# Fitting a nanobody to the tryptophan-bearing face of an AA1-like domain

A tryptophan, its broad indole ring projecting from a β-strand beside a second tryptophan, distinguishes the site examined here. It belongs to an AA1-like domain-containing protein from the leotiomyceta fungi, and the binder is a nanobody (VHH).

Target sequence: MKFLAAAAATSTLFTSALAAPGACRNNYSPPPPNDTDGSVFQIKDFSVRKLNGKDISNVSFRILATNGGTLDFQCIPYNPATDAATTNFVPGQVYFCGKDSSLSFSYTPKHDDQKQNELWLWQTITQEQVYAGHVDFDDPICRAGGAGRDDLICDVPQIVDLFVTVEKAS

Starting nanobody: EVQLVESGGGLVQPGGSLTLSCAASGSISNIFRMAWYRQAPGKKRELVAGIILNRPPSYADSVKGRFTISRDNAKNSVYLQMNSLRAEDTAVYYCAVSFFRGSGRDHWGQGTLVTVSS

Predicted complex (target, then binder):
Amino acid sequence: MKFLAAAAATSTLFTSALAAPGACRNNYSPPPPNDTDGSVFQIKDFSVRKLNGKDISNVSFRILATNGGTLDFQCIPYNPATDAATTNFVPGQVYFCGKDSSLSFSYTPKHDDQKQNELWLWQTITQEQVYAGHVDFDDPICRAGGAGRDDLICDVPQIVDLFVTVEKAS
Amino acid sequence: EVQLVESGGGLVQPGGSLTLSCAASGSISNIFRMAWYRQAPGKKRELVAGIILNRPPSYADSVKGRFTISRDNAKNSVYLQMNSLRAEDTAVYYCAVSFFRGSGRDHWGQGTLVTVSS
């Protein structure tokens, strides 16, 4: 049986179903950017988990389309080998945002040669149609995570707006 | 500064195999795409195979099932294994890499000639 899912990927379904179960579809791909304008994505709920208080275990955030788009989904550091989010996040490594997602990201915390935290986002449409951008931001605010003595959850405060403008990279 | 060195081209009979190699050196930390293109005489350059970020490889329809692209991140190298070669695979093959920092376009190798002929 060929999919109802092919029909479910239409822009009409996503527009009509702003309250729909888009969360079940972690492979959602946003429409390609308009060639005459860059695409701007908003990043919300950016969170870093450090189960041992030092090393990043996980990174998570929401990606929202702007300028008339309807995208709103949670990006996780997807590991295709386990079909799940990694529990051993590697700063600077590129991850899919979800299974079969056209969006990928990398995150690098600030360090000696990099004065701010850096989040890169790629949208891959074809081998010759790739869009990329980044945002730099100050350290998230950490609180106890509750999964053990050293567990930390570090969030960008909700009043901080993070935007990524992607432009054609290839 | 990035330098690409291609190797592995040559003359091969139909049905034969070749492995192309492309080694990248220099400032390579920001590569998001590695690809093989080919150009036959009188034709436009075409994408043969590519790897973008951590995605599965992609292939032109004309080479699916016969060609395999792979990469070795430790050696900063990309390979094209070409099996079941046909006369229409005769072309100059180019390695290309793309970077995600800065506005630089693709960097290209010099090309390596593959001739499939009796």

Structures and outcomes alike are computed rather than measured, each mutation's effect being inferred from the predicted interface. Every variant is made from, and compared with, the best design so far, called the incumbent. Numbering is sequential along each chain and follows no antibody scheme.

## The three binding loops

The first variant carries Arg33Tyr in CDR1. The starting design has no reliable placement on the target, so the arginine has no assignable partner. The predicted effect is negative. With an aromatic ring in place of the charge the complex remains undefined, and no contacts explain the result.

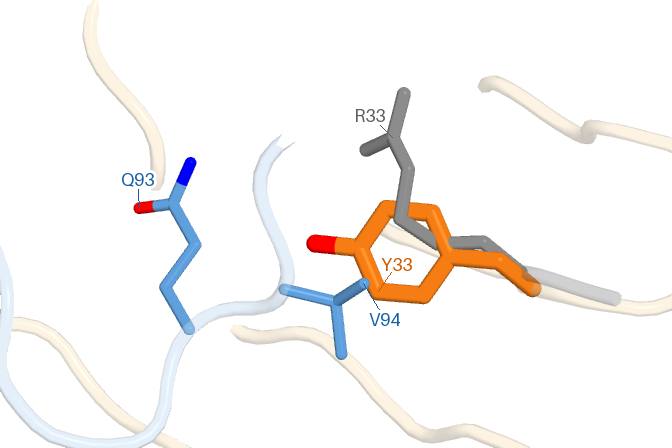
Arg33Tyr near target Gln93 and Val94, with the old binder laid onto the new pose, the old side chain gray, the new one orange and target residues blue. Here and below, any dashes link polar atoms that lie close in one sampled model; a bond that most other predictions lack is treated as absent in the text.

Arg101Glu reverses a charge in CDR3, again at a position without a known partner. The variant scores below the starting design. Its placement is also uncertain, so the loss cannot be traced to any particular repulsion.

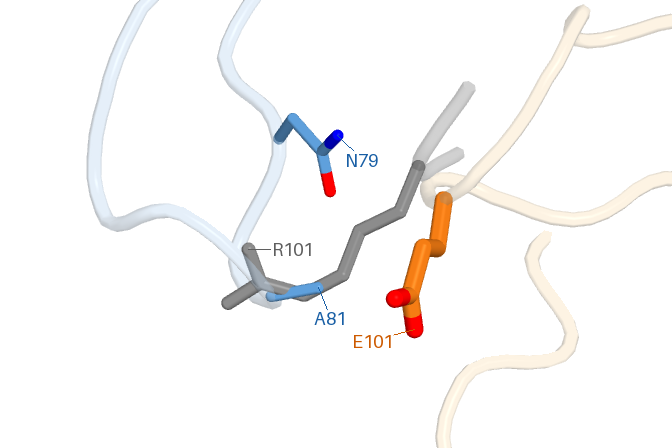
Arg101Glu near target Asn79 and Ala81, with the old binder overlaid on the new pose.

Gly50Ser, Ile52Trp and Asn54Leu in CDR2 come together with Arg101Phe, all at positions lacking defined contacts. The calculation disfavors the set. The added hydrophobic bulk yields no dependable binding mode, and the starting design remains the incumbent.

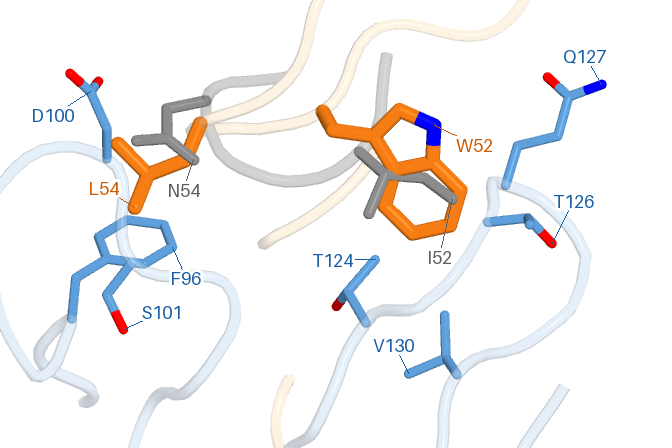
Ile52Trp and Asn54Leu, overlaid in the new pose near target Phe96, Thr124 and Gln127.

Leu53Ile and Ser58Thr in CDR2 accompany Phe100Ile and Gly104Ala in CDR3, where the old residues likewise have no assignable partners. Predicted binding is stronger, and all four mutations are carried forward. The nanobody now adopts a defined position: its Ile53 rests on target Val94, Ile100 on Val94 and Trp122, and Thr58 on Gln127, while Ala104 grazes Trp120, Ala132 and Ala169. Compact aliphatic groups plausibly suit this nonpolar surface, although no single mutation can be credited.

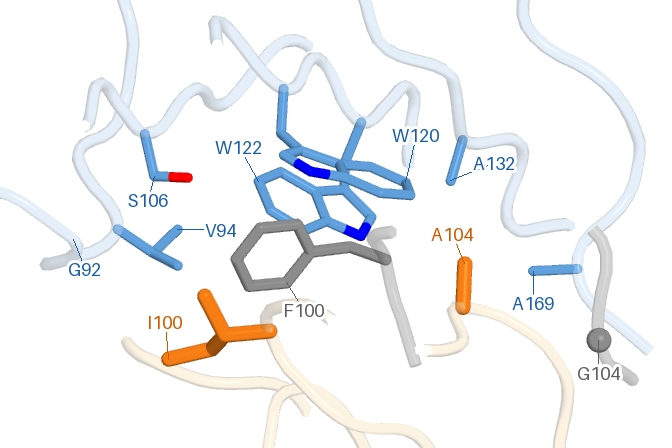
Phe100Ile and Gly104Ala, overlaid in the new pose near target Val94, Trp120, Trp122 and Ala132.

## The target's Val94 and Trp122 patch

The next variant combines Phe32Val, Asn54Val, Phe99Tyr and Ile100Thr. In the incumbent, Phe32 and Ile100 both lie against target Val94 and Trp122. Binder Asn54 hydrogen-bonds to the Val94 backbone and touches target Phe96, while Phe99 has no persistent partner. The variant scores far below the incumbent and can no longer be placed reliably. Shrinking residue 32 while making residue 100 polar probably uncovers the hydrophobic patch, though the other mutations may contribute.

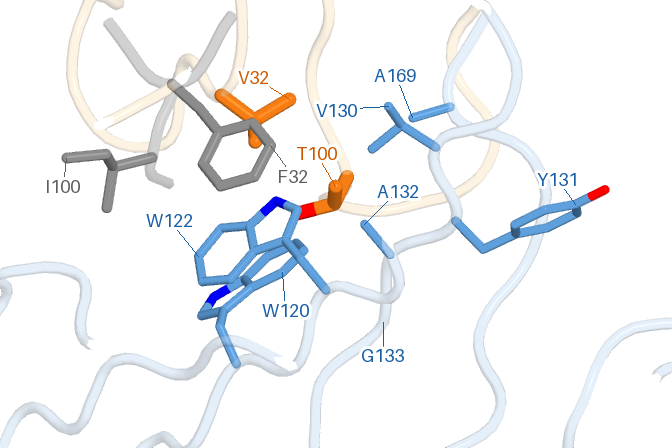
Ile100Thr and Phe32Val, laid onto the earlier pose near target Trp120, Trp122 and Val130.

## The target's C-terminus and Gln127 loop

Ser98Leu replaces a small polar CDR3 residue that makes no lasting contact with the target. The predicted effect is positive, and the leucine is retained. It reaches target Ala169, suggesting that the longer nonpolar side chain fills space that serine leaves open. Elsewhere, binder Phe32 gains contact with Val130, Ala104 settles against Ala132, and Thr58 hydrogen-bonds to Gln127. Hydrogen bonds from binder Tyr37 to Glu128 and from Arg101 to Thr108 are lost.

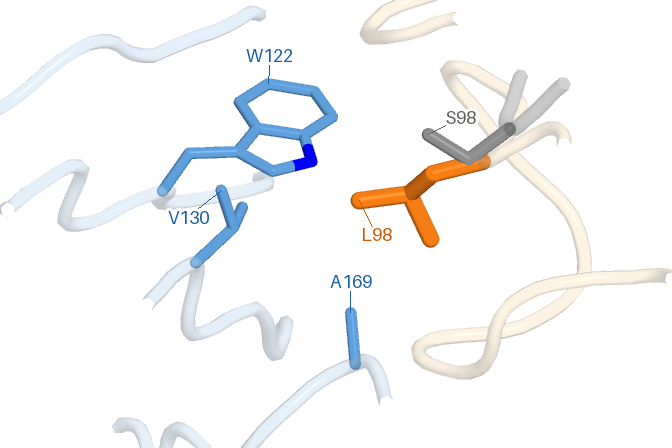
Ser98Leu with target Trp122, Val130 and Ala169.

Arg33Leu and Asp106Leu exchange two charged residues for leucines. Binder Arg33 hydrogen-bonds to the backbone of target Gln127, while Asp106 lies against the terminal Ala169 and Ser170 and forms a main-chain hydrogen bond with Ala169. Predicted binding is much weaker, and the complex loses its defined arrangement. Disturbing both polar attachments together may be more than this incumbent tolerates.

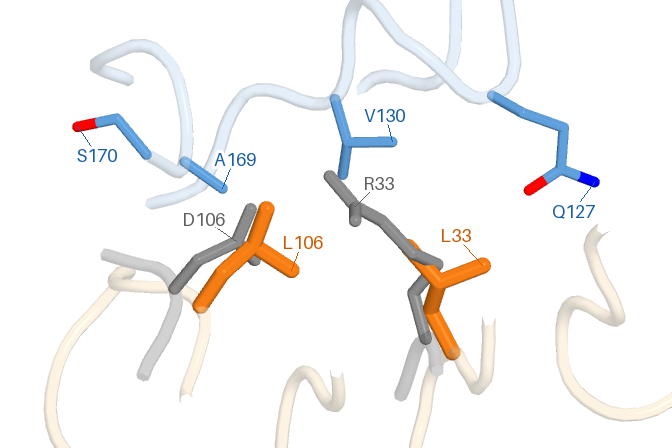
Asp106Leu and Arg33Leu with target Gln127, Val130, Ala169 and Ser170.

Arg33Leu alone removes the side chain that bonds to the Gln127 backbone but leaves Asp106 in place. The variant scores below the incumbent. Leu33 leans on Gln127 and the nanobody shifts, bringing its Leu98 against target Val130. Binder Arg55 parts from Thr124, Ala104 from Ala132, and Arg105 from its salt bridge with Glu167, losses that may outweigh the new packing. The steeper fall of the double mutant implies that Asp106Leu adds a cost in that setting.

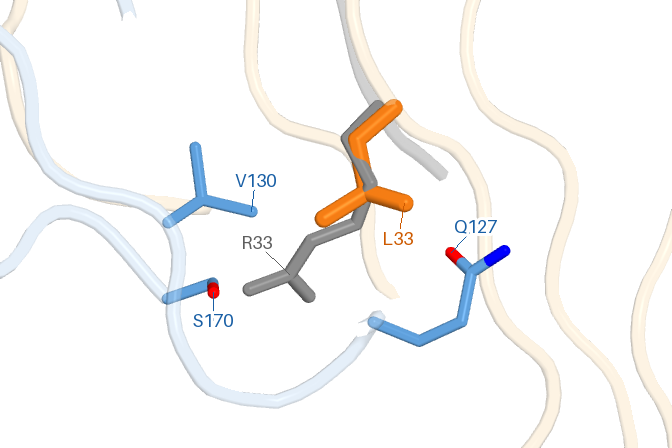
Arg33Leu with target Gln127, Val130 and Ser170.

Phe32Leu, Arg33Tyr, Ile53Ser and Leu98Arg span all three loops. Beforehand, Phe32 covers target Val94, Trp122 and Val130, Arg33 bonds to Gln127, Ile53 meets Val94, and Leu98 meets Ala169. The calculation strongly disfavors the combination, and no trustworthy placement emerges. Reduced cover over Val94 and a charge beside the Ala169 methyl group are both plausible causes, but they cannot be separated.

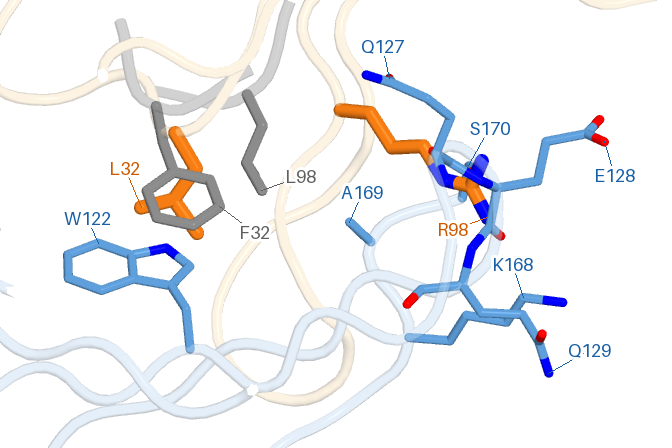
Phe32Leu and Leu98Arg, laid onto the earlier pose near target Trp122, Gln127 and Ala169.

Arg33Thr and Asn54Asp alter the residues that hydrogen-bond to the target backbone at Gln127 and Val94, respectively. The predicted effect is strongly negative, with the binding mode again unresolved. Threonine lacks the reach of arginine, and aspartate would put a negative charge beside target Phe96, where shedding its water may be costly.

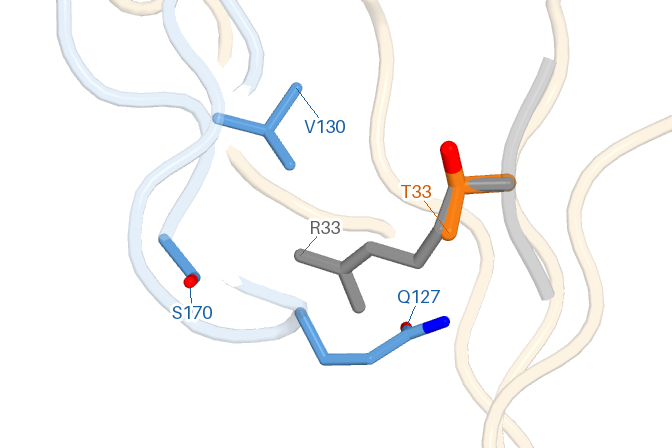
Arg33Thr, laid onto the earlier pose near target Gln127, Val130 and Ser170.

Phe99Pro is paired with Asp106Leu in CDR3. Phe99 only brushes target Trp122, whereas Asp106 holds Ala169 and Ser170. The pair is favored by the calculation and enters the incumbent. Pro99 has no regular target partner, and Leu106 just reaches Ala169, without the main-chain bond. Binder Arg33 now also rests on Gln127 and Tyr37 regains its bond to Glu128, while Thr58 leaves Gln127 and Ala104 loosens from Ala132. These contacts do not readily explain the gain. Proline may restrict the loop to a suitable shape, but it is never tested alone.

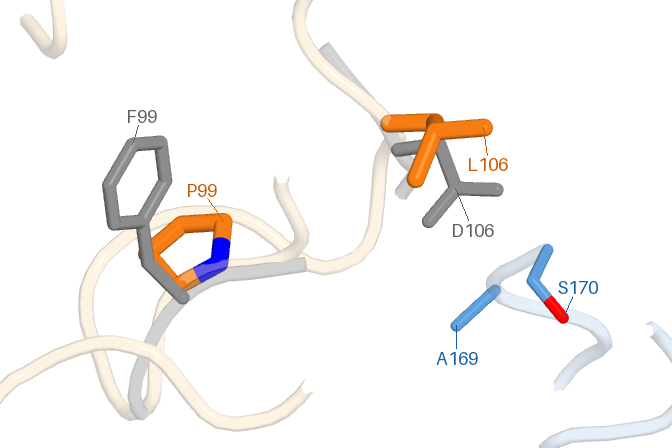
Asp106Leu and Phe99Pro with target Ala169 and Ser170.

Leu98Ile and Pro99Lys change the leucine lying on target Ala169 and its neighbor, which has no steady partner. The variant scores far below the incumbent. Ile98 nevertheless touches both Val130 and Ala169. Around target Gln127, binder Arg33 and Thr58 gain hydrogen bonds and Thr58 gains packing, while Arg33 and framework Leu47 lose theirs. The contacts hardly account for so large a fall, which may reflect the loss of proline's rigidity, the added charge or the β-branch at position 98.

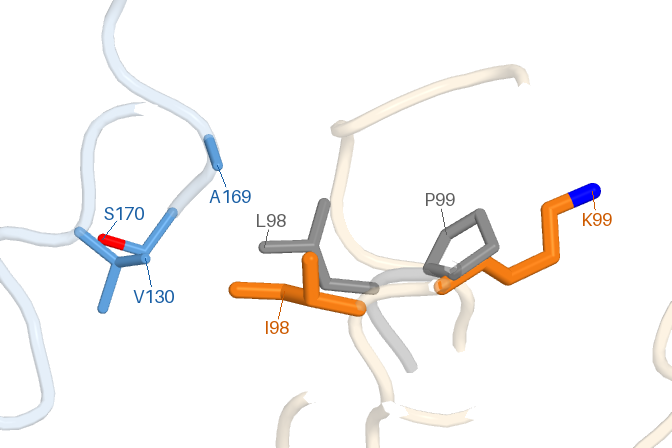
Leu98Ile and Pro99Lys with target Val130, Ala169 and Ser170.

## CDR1 and CDR2 around target Gln127 and Phe96

Arg33Leu now appears with Asn54Gly. Arg33 lies against target Gln127 and bonds to its backbone, while Asn54 bonds to the Val94 backbone and contacts Phe96. Predicted binding is much stronger, and both mutations are kept. Leu33 preserves the packing on Gln127, Gly54 lightly touches target Pro80 and Phe96, and neither hydrogen bond survives. Binder Thr58 returns to Gln127 and Ala104 to Ala132. Glycine may let CDR2 settle in a way that accommodates Leu33, which was disfavored alone. However, Pro99 and Leu106 have also arrived since that test, so the gain cannot be assigned to glycine.

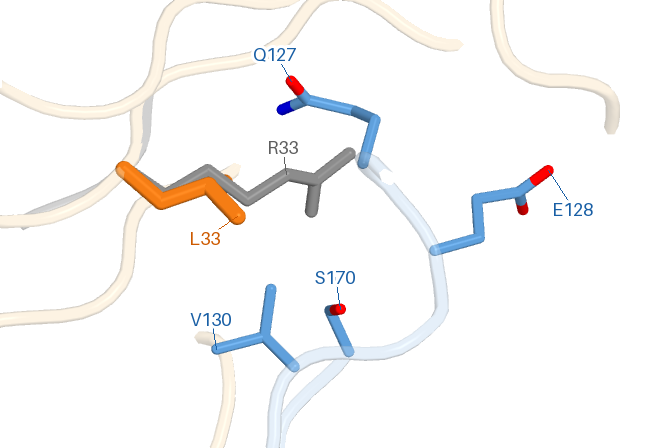
Arg33Leu with target Gln127, Glu128, Val130 and Ser170.

Phe32Thr and Arg55Ser shorten two large side chains. Phe32 sits on target Val94 and Trp122, while Arg55 runs along Phe96 and Thr124 and hydrogen-bonds to the Ser101 backbone. The predicted effect is strongly negative, and the nanobody has no settled position. Small hydroxyl-bearing residues probably can neither cover the hydrophobic patch nor span the distance to target Ser101, though their shares of the loss are unknown.

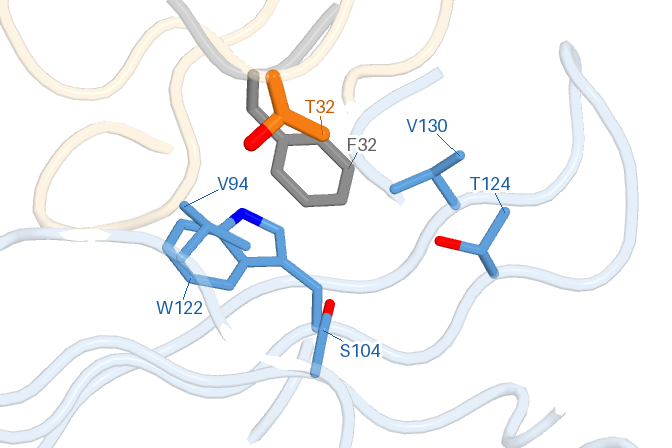
Phe32Thr, laid onto the earlier pose near target Val94, Trp122 and Thr124.

## CDR3 around target Trp120

Leu33Gly is combined with Arg101Asn, Ser103Phe and Arg105Phe. Leu33 contacts target Gln127, and Arg101 lies on Trp120, hydrogen-bonds to Gln114 and forms a salt bridge with Glu118. Binder Ser103 only skims Trp120, as Arg105 does Glu167, Lys168 and Ala169. The calculation strongly disfavors the variant. The nanobody docks differently, with Gly33 disengaged, Asn101 grazing Gln127, Phe103 on Phe96 and Phe105 just reaching Pro80. Losing the charge pairing of Arg101 may help release the earlier arrangement.

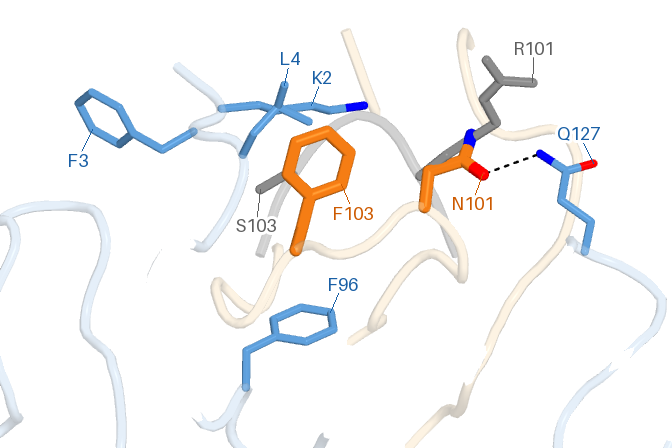
Arg101Asn and Ser103Phe, overlaid in the new pose near target Phe3, Phe96 and Gln127.

Leu98Gly, Arg101Tyr, Ser103Leu and Arg105Tyr replace the leucine on target Ala169, the arginine engaging Gln114, Glu118 and Trp120, and the same two lightly contacting residues. Predicted binding is much weaker. In an altered orientation, Tyr101 meets target Gln127 and Tyr105 lies on Trp120 and Ala169, while Gly98 and Leu103 find no stable partner. The new aromatic contacts apparently fail to compensate for the lost salt bridge and leucine packing, although no mutation is isolated.

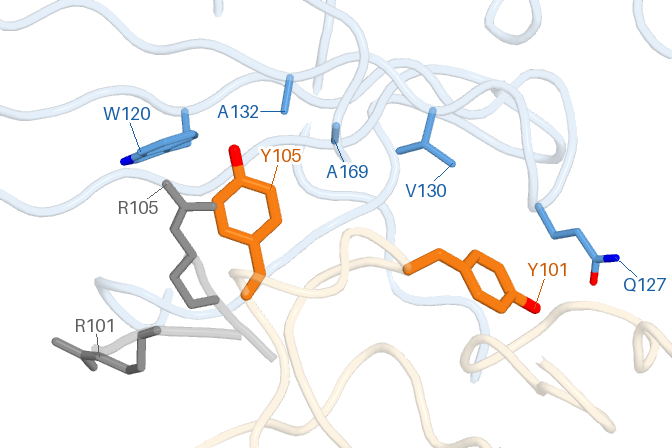
Arg101Tyr and Arg105Tyr, overlaid in the new pose near target Trp120, Gln127 and Ala169.

## The whole interface

The best design carries Arg33Leu, Leu53Ile, Asn54Gly, Ser58Thr, Ser98Leu, Phe99Pro, Phe100Ile, Gly104Ala and Asp106Leu. It scores far above the starting nanobody, and its interface is predicted with confidence.

Final nanobody: EVQLVESGGGLVQPGGSLTLSCAASGSISNIFLMAWYRQAPGKKRELVAGIIIGRPPTYADSVKGRFTISRDNAKNSVYLQMNSLRAEDTAVYYCAVLPIRGSARLHWGQGTLVTVSS

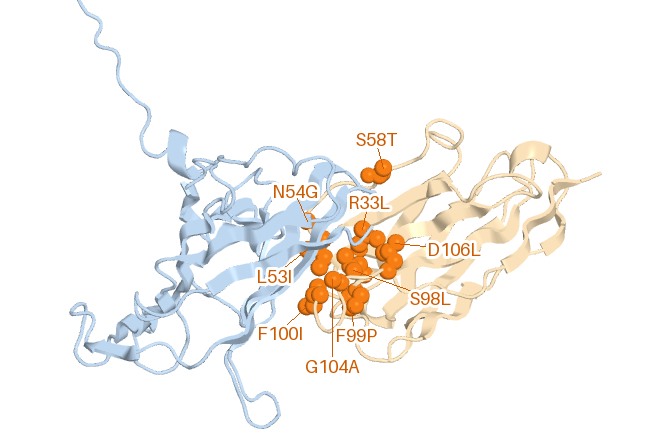
The final complex, with the target pale blue, the binder pale orange and side chains that differ from the start as orange spheres.

The predictions favor a largely hydrophobic interface. Binder Phe32 and Ile100 cover target Val94 and Trp122, with Ile53 also on Val94. A small Ala104 fits against Trp120 and Ala132, and Leu98 and Leu106 meet the terminal Ala169 and Ser170. Of the retained mutations, only leucine at 98 is supported by a single substitution. Target Gln127 is enclosed by binder Leu33, Leu47, Ile52 and Thr58.

Long, charged side chains appear suited to the places where aromatic and polar groups adjoin: binder Arg55 crosses Phe96 to the Ser101 backbone, and Arg101 crosses Trp120 to Gln114 and Glu118. Gly54 and Pro99 make little contact and may serve loop shape. The leucines at 33 and 106 depend on context, being favored only in designs that also contain Pro99 and, for Leu33, Gly54.

With the caution that most mutations came in groups, the predictions argue against shrinking binder Phe32, putting polar residues at 53, 98 or 100, replacing Arg55 or Arg101, and loading CDR3 with extra aromatic rings. They favor close nonpolar packing flanked by the two arginines, even at the expense of some hydrogen bonds to the target backbone.